Researcher: The target is a DUF1403 family protein from Alphaproteobacteria: MRLLRRKAPRHPRNPAPEKGRVKSVQKQEGQKIRKPYKINQIPRPLWDFAFLCWDEPNAAVACLKLENRRETAADIRDAVCLARPGEALGPAGDMFLAWRKLARINPTASGWKDRVTKLLPGPVAEAVPEIGSFVGSPVGQAAQVLAIVLGQFPRQEAAALMLADLVLARAVGWDRTMPLLAAHLSRKDVRMISDRGIEPMLCVHRAMVAACDGVIRSAADQSRRAEKLRAIAPKLRAKGSDEALDLFLRHDALMSGALPLADRAARRLCDRLVELGVVRELTGRPTFRLYGVKHGK

The starting design is an 87-residue minibinder: MDEFDEFLVDLAFLVFDLAWRKAERVEDPERRDFWSELARALYARARAYAERIERGTIDEGDPDEFREFIRRALRAIARDDDDDDDD

Predicted structure:
């Protein structure tokens, strides 16, 4: 099984400076508040942590719960990571793959609408051409899209959430979609948006604030995991160990058979990494074991 | 290259937009000024941090300080959202 890898080591371009003049309170009462930048000047994201975190709230788990399913992040991980080629993944695996495909769409590219309509149910896909012309703040555009799609198609929660995050990323100017809203909107929130349109924009704003806090924590955890793996690299003697550590840095879960080593050597390396305390076994099975970098230590 | 540093810049620009949306929504001029000033601080800090990444002048404690600034901004927004959510 292959996880999405992204490496975008590009430095953000500096936004054009806006005049830094502080406006008086009296002058602001009759005038529109001026942003210090235009939306299309926000630097592109350089990486995407949200799809690789199996232990954090994720969009697929949230969408499955809206469909009254009980699968956890671990259930999705097992369905996807342990599947043989051509094996059906079931509804949970299919939901995760749909979100992964969405994230690979560049929402600022000229062909973005055609690509996203291939992922959506036909009725929702017909609404996409009208959605792409919204203006305003990135969070405001995402909320409007969500309200429109849920108002017309209240049973298409996953599609609505996918479009909202994509439109957010497009409005910010990112070349990737980060799944931010779904994990932080409750069933009650989604129903309120569906029933009332855009009036309850506060719940979308609160969801985005919570999502940003969650992503910054996940990124810090991922940095700590990378530091631990790099610190133990000199202790490893097996051929291919450097390449194996690179794979562990890029994937949340691996079978030993995914490593570029002979089967016995791969199993020994995984056992060694567990012994060294940088990796843990995720499944506990005697066969088809999954391994991942140890979380939070 | 430190991918965490670049992630913090990306996130700060998104949080800047959240603060700016607060400024656009509030009617009280003093609250509006508060959110406008927070948004401008986020923008300035993010831009300055991006310039330091480009020059290779990020010090060891700088990522933690910037991360904590972003998180303080998020906490302020969350508290104000809670006060507004009693409708």
């Amino acid at each position: 099984m292959r996880l999405l890898r992204r490496k975008a080591p590009r430095h953000p371009r500096n936004p054009a400076p806006e005049k830094g003049r502080v406006k008086s309170v009296q002058k602001q009462e009759g005038q529109k508040i001026r942003k210090p930048y235009k939306i299309n000047q926000i630097p592109r994201p350089l990486w995407d942590f949200a799809f690789l975190c199996w232990d954090e709230p994720n969009a697929a788990v949230a969408c499955l719960k809206l469909e009254n399913r009980r699968e956890t992040a671990a259930d999705i991980r097992d369905a996807v990571c342990l599947a043989r080629p051509g094996e059906a993944l079931g509804p949970a695996g299919d939901m995760f793959l749909a979100w992964r495909k969405l994230a690979r769409i560049n929402p600022t590219a000229s062909g973005w609408k055609d690509r996203v309509t291939k992922l959506l149910p036909g009725p929702v896909a017909e609404a996409v051409p009208e959605i792409g012309s919204f203006v305003g703040s990135p969070v405001g555009q995402a909320a409007q899209v969500l309200a429109i799609v849920l108002g017309q198609f209240p049973r298409q929660e996953a599609a609505a959430l996918m479009l909202a995050d994509l439109v957010l990323a497009r409005a910010v100017g990112w070349d990737r979609t980060m799944p931010l809203l779904a994990a932080h909107l409750s069933r009650k929130d989604v129903r309120m948006i569906s029933d009332r349109g855009i009036e309850p924009m506060l719940c979308v704003h609160r969801a985005m604030v919570a999502a940003c806090d969650g992503v910054i924590r996940s990124a810090a955890d991922q940095s700590r995991r990378a530091e631990k793996l790099r610190a133990i690299a000199p202790k490893l003697r097996a051929k291919g160990s450097d390449e194996a550590l690179d794979l562990f840095l890029r994937h949340d879960a691996l079978m030993s058979g995914a490593l570029p080593l002979a089967d016995r050597a791969a199993r020994r390396l995984c056992d060694r990494l567990v012994e060294l305390g940088v990796v843990r076994e995720l499944t506990g099975r005697p066969t088809f074991r999954l391994y991942g970098v140890k979380h939070g230590k | 290259m430190d991918e965490f540093d670049e992630f913090l810049v990306d996130l700060a620009f998104l949080v800047f937009d959240l603060a700016w949306r607060k400024a656009e929504r509030v009617e009280d001029p003093e609250r509006r000024d508060f959110w406008s000033e927070l948004a401008r601080a986020l923008y300035a800090r993010a831009r300055a941090y991006a310039e330091r990444i480009e020059r290779g002048t990020i010090d060891e404690g700088d990522p933690d300080e910037f991360r904590e600034f972003i998180r303080r901004a998020l906490r302020a927004i969350a508290r104000d959202d809670d006060d507004d959510d009693d409708d």

How does it sit?

Modeller: Every structure and every gain, loss or neutral effect here is computed rather than measured. The binder's first helix lays Phe4, Phe7, Leu11, Leu14 and Leu18 along a largely hydrophobic target surface that includes Trp174, Val209, Cys212, Ile216 and Ala219. On its third helix, Arg71 pairs with target Asp213, and Asp81 hydrogen-bonds to target His205. This design is our initial reference.

Researcher: Is a candidate with Lys22→Ser likely to gain or lose affinity?

Modeller: Likely to lose a great deal. Binder Lys22 rests against target His205, which serine hardly reaches, and the pose moves. The shorter side chain may leave that ring less well covered.

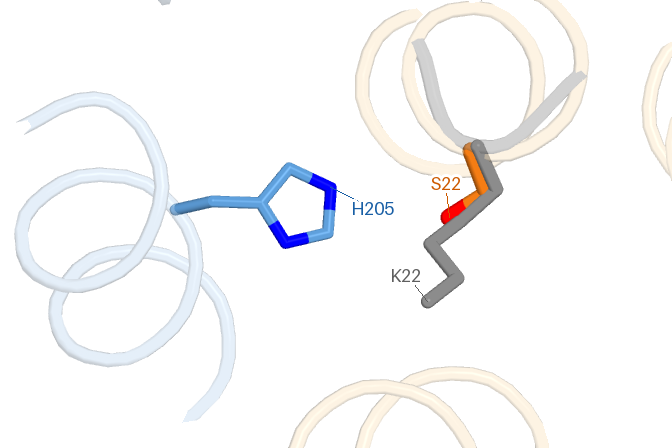
Lys22→Ser near target His205, with the old side chain gray, the new one orange and target residues blue. Throughout, dashed lines are the polar contacts of just the one model drawn; only those that persist from model to model count as bonds in the text.

Researcher: If we make Arg47→Ile, do we lose affinity?

Modeller: Yes, predicted affinity falls. Arg47, on the binder's second helix, only grazes target Pro15 and Pro17, and isoleucine makes no lasting contact. So small a difference doesn't readily explain the drop.

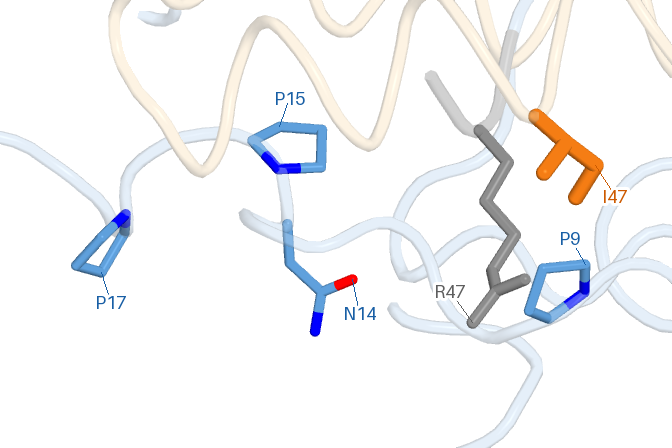
Arg47→Ile with target Pro9, Asn14, Pro15 and Pro17.

Researcher: What does Asp2→Arg do to target engagement?

Modeller: It probably strengthens it, and this candidate becomes the reference. Neither side chain holds a contact with the target. Reversing a charge on this acidic binder might influence the pose, which does shift, but the contacts give no explanation.

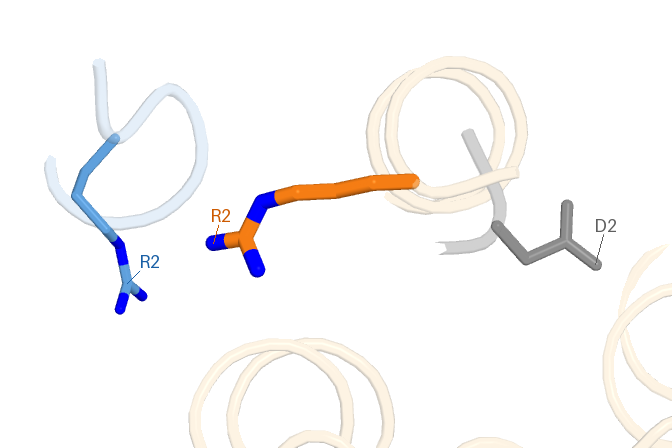
Binder Asp2→Arg with the target's own Arg2.

Researcher: Tighter or looser binding after Trp20→Leu, Tyr43→Arg and Asp81→Ala?

Modeller: Much looser, by prediction. Binder position 20 stays free of the target, position 43 loses a faint touch on target Ala8, and Ala81 cannot hydrogen-bond to target His205. Binder Phe4 and Phe7 also lose packing. This candidate can't separate the three effects.

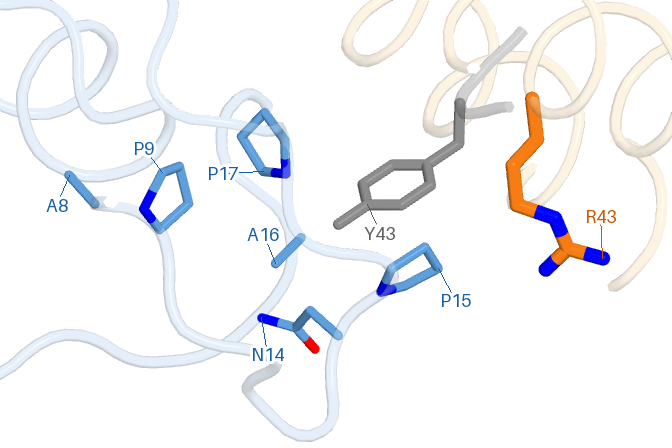
Tyr43→Arg with target Ala8, Pro9 and Asn14 through Pro17.

Researcher: Are Glu3→Ala, Phe4→Leu and Asp81→Ala together expected to increase affinity?

Modeller: No; a large decrease is expected. Binder Ala3 gains contact with target Pro43, but the smaller Leu4 keeps only target Ala219, losing Ala220. The hydrogen bond from binder position 81 disappears again, making that mutation a suspect.

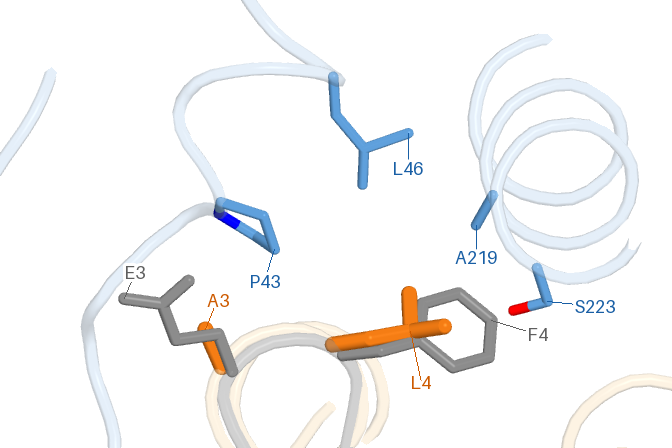
Phe4→Leu and Glu3→Ala with target Pro43, Leu46, Ala219 and Ser223.

Researcher: Tell me whether Asp81→Ala alone gains or loses affinity.

Modeller: It loses heavily in the model. The bond to target His205 gives way to a glancing contact with Arg206, and binder Phe7, Leu8 and Leu11 lose packing on target Ile216 or Cys212. I infer that the aspartate helps hold the binder in register. Its removal could account for both preceding losses.

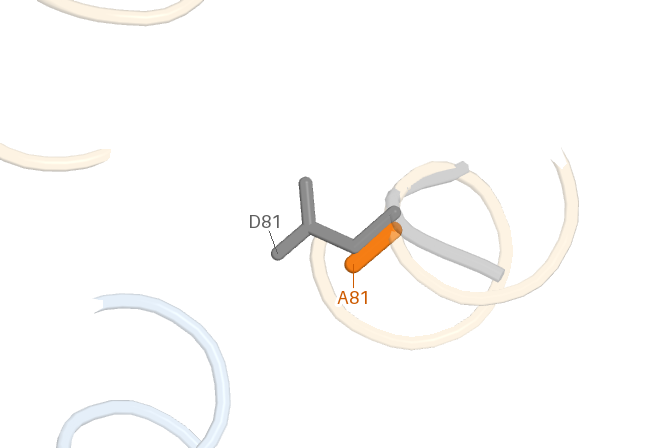
Asp81→Ala, with no target residue close enough to be drawn.

Researcher: How is affinity likely to respond to Asp17→Leu, Arg40→Thr and Glu54→Tyr?

Modeller: It is likely to fall sharply. Binder Asp17 lies against target Pro138 and hydrogen-bonds to the backbone of Val139. Leucine keeps Pro138 and reaches Val172, but its side chain cannot accept that bond. The binder's other two positions have little or no contact either way. The lost bond is a plausible cause, though it isn't isolated.

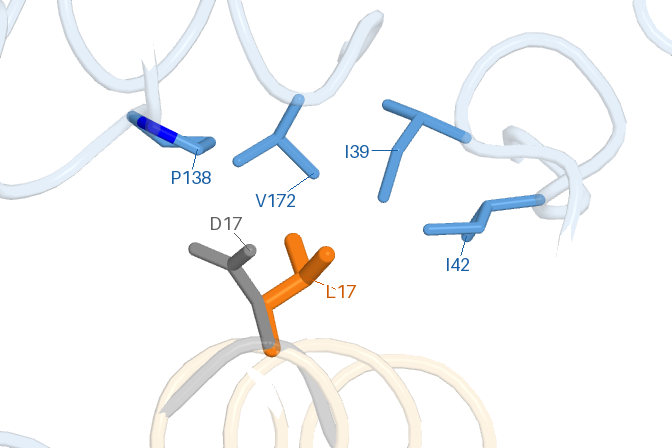
Asp17→Leu with target Ile39, Ile42, Pro138 and Val172.

Researcher: Do we lose affinity with Glu3→Ala, Leu11→Met and Arg47→Ile?

Modeller: No, we are predicted to gain it, and all three enter the reference. Binder Leu11 touches target Cys212 and Ile216; the longer, flexible methionine keeps those and adds Trp174, Met178 and Val215. Binder positions 3 and 47 have no stable contact before or after. Better filling of that hydrophobic patch is a reasonable guess, but methionine is never tested alone.

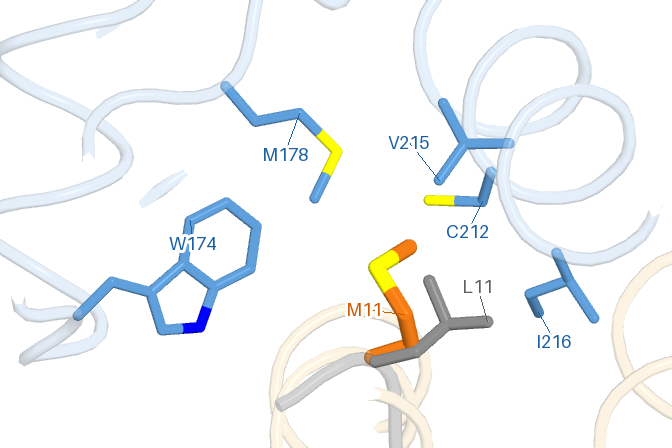
Leu11→Met with target Trp174, Met178, Cys212, Val215 and Ile216.

Researcher: Predict the consequence of Trp20→Leu by itself.

Modeller: Probably weaker engagement. Neither residue makes a stable target contact, although the pose moves and binder Leu14 leaves target Leu168. Any effect seems indirect.

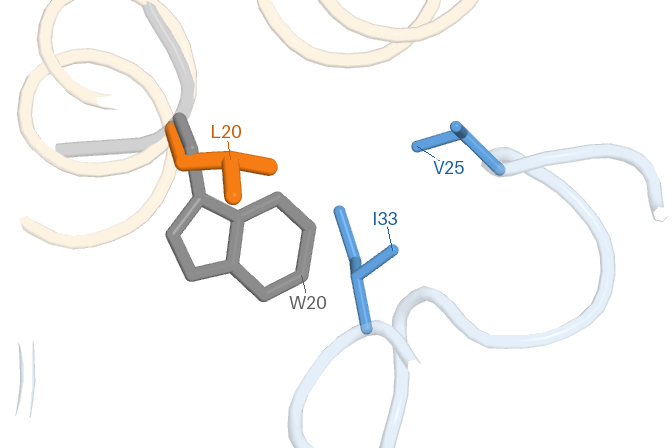
Trp20→Leu with target Val25 and Ile33.

Researcher: Tighter or looser with Trp20→Arg, Leu74→Phe and Asp82→Ala?

Modeller: Predicted to be far looser, with no reliable placement of the binder, so the new contacts are unknown. Of the original residues, only Leu74 is engaged, against target Val209, Cys212 and Asp213. A phenyl ring might crowd that site, but the other mutations could contribute.

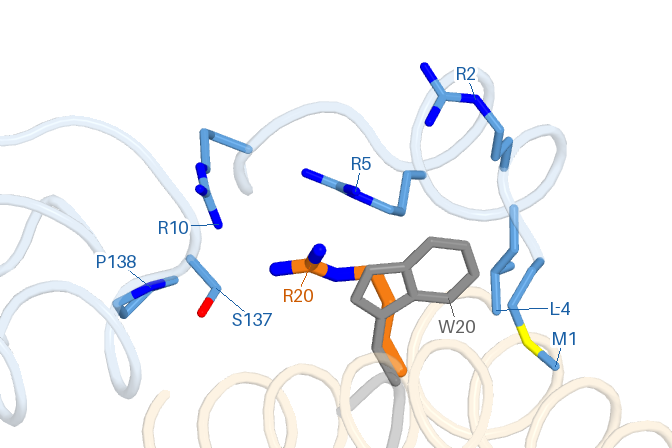
Trp20→Arg laid onto the reference pose, with target residues including Arg5, Arg10, Ser137 and Pro138.

Researcher: Should Arg21→Glu, Lys22→Arg and Arg25→Lys increase affinity?

Modeller: No; a steep decrease is expected. Binder position 21 trades packing on target Met201 for hydrogen bonds to Ser137 and His205. However, binder positions 22 and 25 largely let go of His205, and Leu18 loses its backbone bond to it. Those losses may outweigh the new bonds.

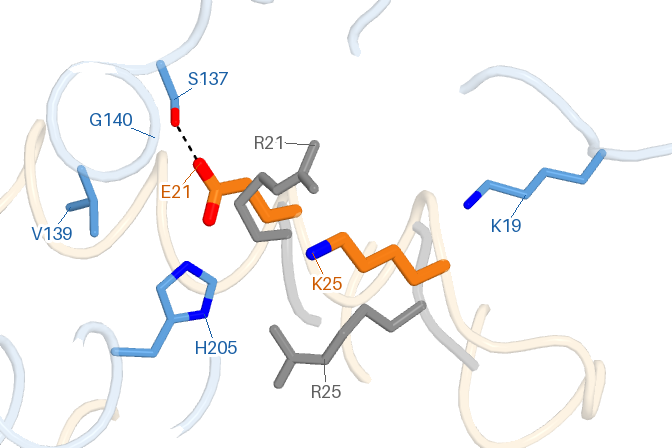
Arg21→Glu and Arg25→Lys with target residues including Ser137, Val139 and His205.

Researcher: Does Arg71→Lys gain or lose affinity?

Modeller: It loses predicted affinity. Binder Arg71 forms a salt bridge with target Asp213 and leans on Ile216, despite the like charge of nearby Arg217. Lysine keeps neither contact. Charge alone seems insufficient; arginine's reach and broad guanidinium group probably matter.

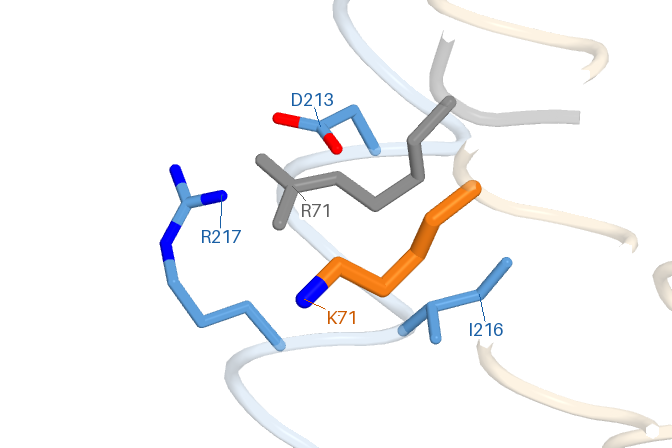
Arg71→Lys with target Asp213, Ile216 and Arg217.

Researcher: Assess Arg21→Asp for a likely gain or loss.

Modeller: A likely gain, and it joins the reference. Binder Asp21 keeps arginine's contact with target Met201, adds packing on His205 and hydrogen-bonds to Ser137. A short acceptor appears to suit this polar spot. Glutamate also bonds to Ser137, but its companion mutations prevent a fair comparison.

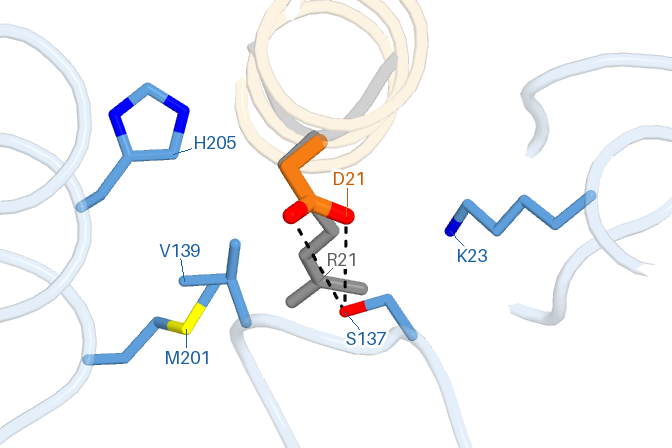
Arg21→Asp with target residues including Ser137, Met201 and His205.

Researcher: If we make Glu6→Ile, Leu18→Val and Asp81→Leu, do we lose affinity?

Modeller: Yes, computed affinity falls a long way. Binder position 6 leaves target Tyr37. The shorter Val18 keeps target His205 and Met208 but loses Val139, Val209 and the backbone bond to His205. Leu81 packs on target Leu202, His205 and Arg206, even making a backbone bond to the last, yet lacks aspartate's bond to His205. That fits the alanine result, though any of the three could be responsible.

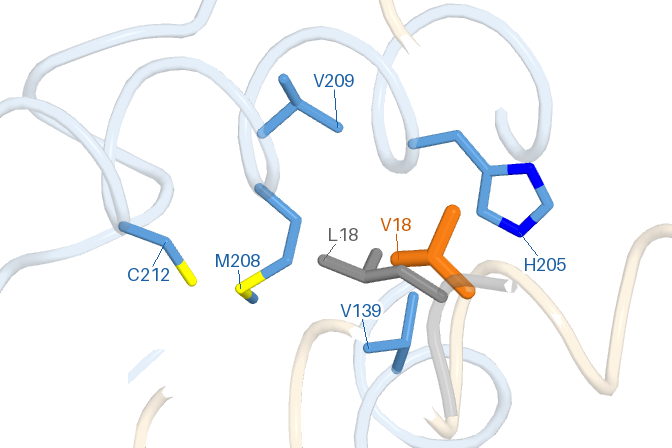
Leu18→Val with target Val139, His205, Met208, Val209 and Cys212.

Researcher: What do you predict for engagement with Val26→Phe?

Modeller: Probably no change, so the reference stays. This binder loop position is unengaged with either side chain. Binder Lys22 and Asp81 lose their contacts with target His205 while Arg25 gains a hydrogen bond to it, which may compensate.

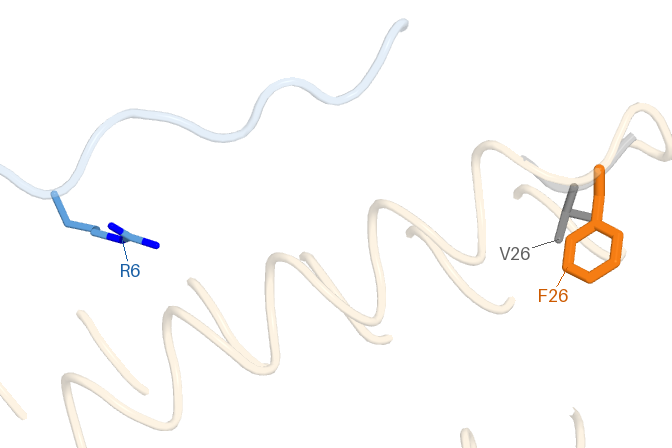
Val26→Phe with target Arg6.

Researcher: Tighter or looser after Phe16→Tyr?

Modeller: Neither, really, in the model. Binder Phe16 has no lasting contact, and tyrosine, with its added hydroxyl, merely brushes target Lys7, Ala8 and Pro9. We keep phenylalanine.

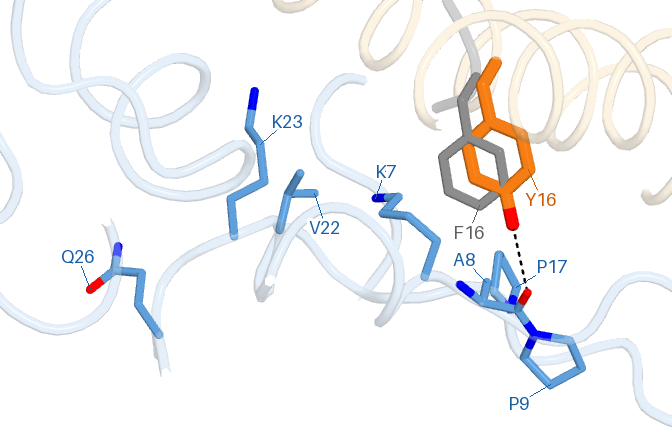
Phe16→Tyr with target residues including Lys7, Ala8 and Pro9.

Researcher: Are Trp20→Ser, Glu24→Gln and Asp33→Thr expected to increase affinity?

Modeller: No; no change is expected, and none is kept. Binder positions 20 and 24 remain unengaged. Binder Asp33's hydrogen bond to target His11 and Lys22's contact with target His205 vanish without apparent net cost. Tryptophan thus seems replaceable in this setting, and the contacts don't explain why leucine fares worse.

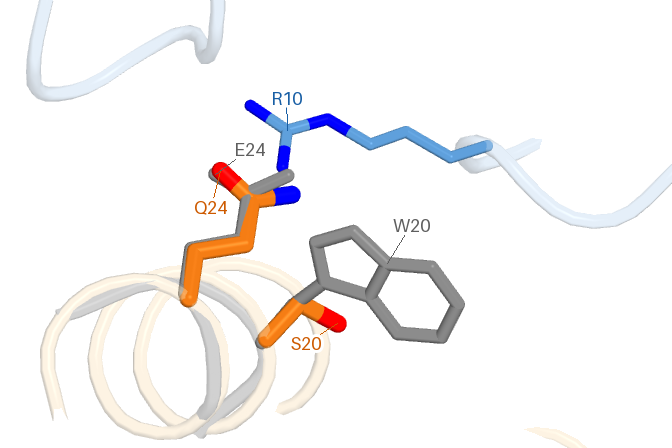
Trp20→Ser and Glu24→Gln with target Arg10.

Researcher: Which design is best overall?

Modeller: The one carrying Asp2→Arg, Glu3→Ala, Leu11→Met, Arg21→Asp and Arg47→Ile. It is predicted to bind far better than the start, with a confidently modelled interface.

Its sequence is: MRAFDEFLVDMAFLVFDLAWDKAERVEDPERRDFWSELARALYARAIAYAERIERGTIDEGDPDEFREFIRRALRAIARDDDDDDDD

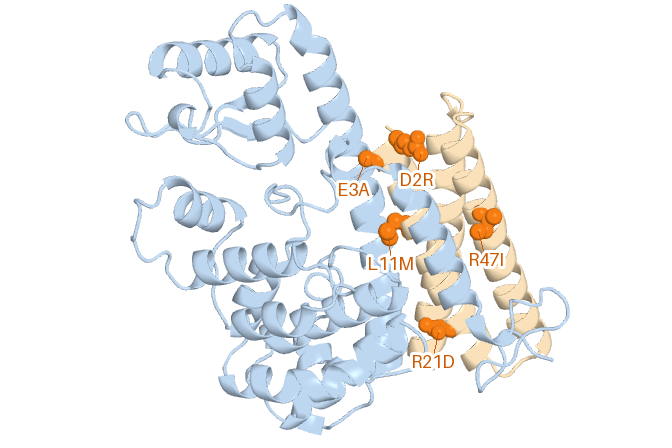
The final complex, with the target pale blue, the binder pale orange and side chains that differ from the start as orange spheres.

Researcher: What does this target want from a binder?

Modeller: The predictions favor a hydrophobic stripe along the target helix from Met208 to Ala220 and neighboring Trp174. The binder supplies it with aromatic Phe4 and Phe7, flexible Met11, and leucines at 14, 18 and 74, although their individual contributions aren't isolated.

Around that stripe, they favor specific polar partners: binder Asp21 for target Ser137, Asp81 for His205, and Arg71 for Asp213. A long side chain at binder position 22 is preferred to serine, even though its contact comes and goes. Arginine at binder position 2 helps for reasons the contacts don't reveal.

They argue against binder Ser22, Ala81, Lys71 and Leu20. Smaller residues at 4 or 18, leucine at 17 or 81, and more bulk at 74 also warrant caution, though those appear only in combinations. Extra hydrophobic contact is no guarantee of a predicted gain, particularly where it replaces a hydrogen bond.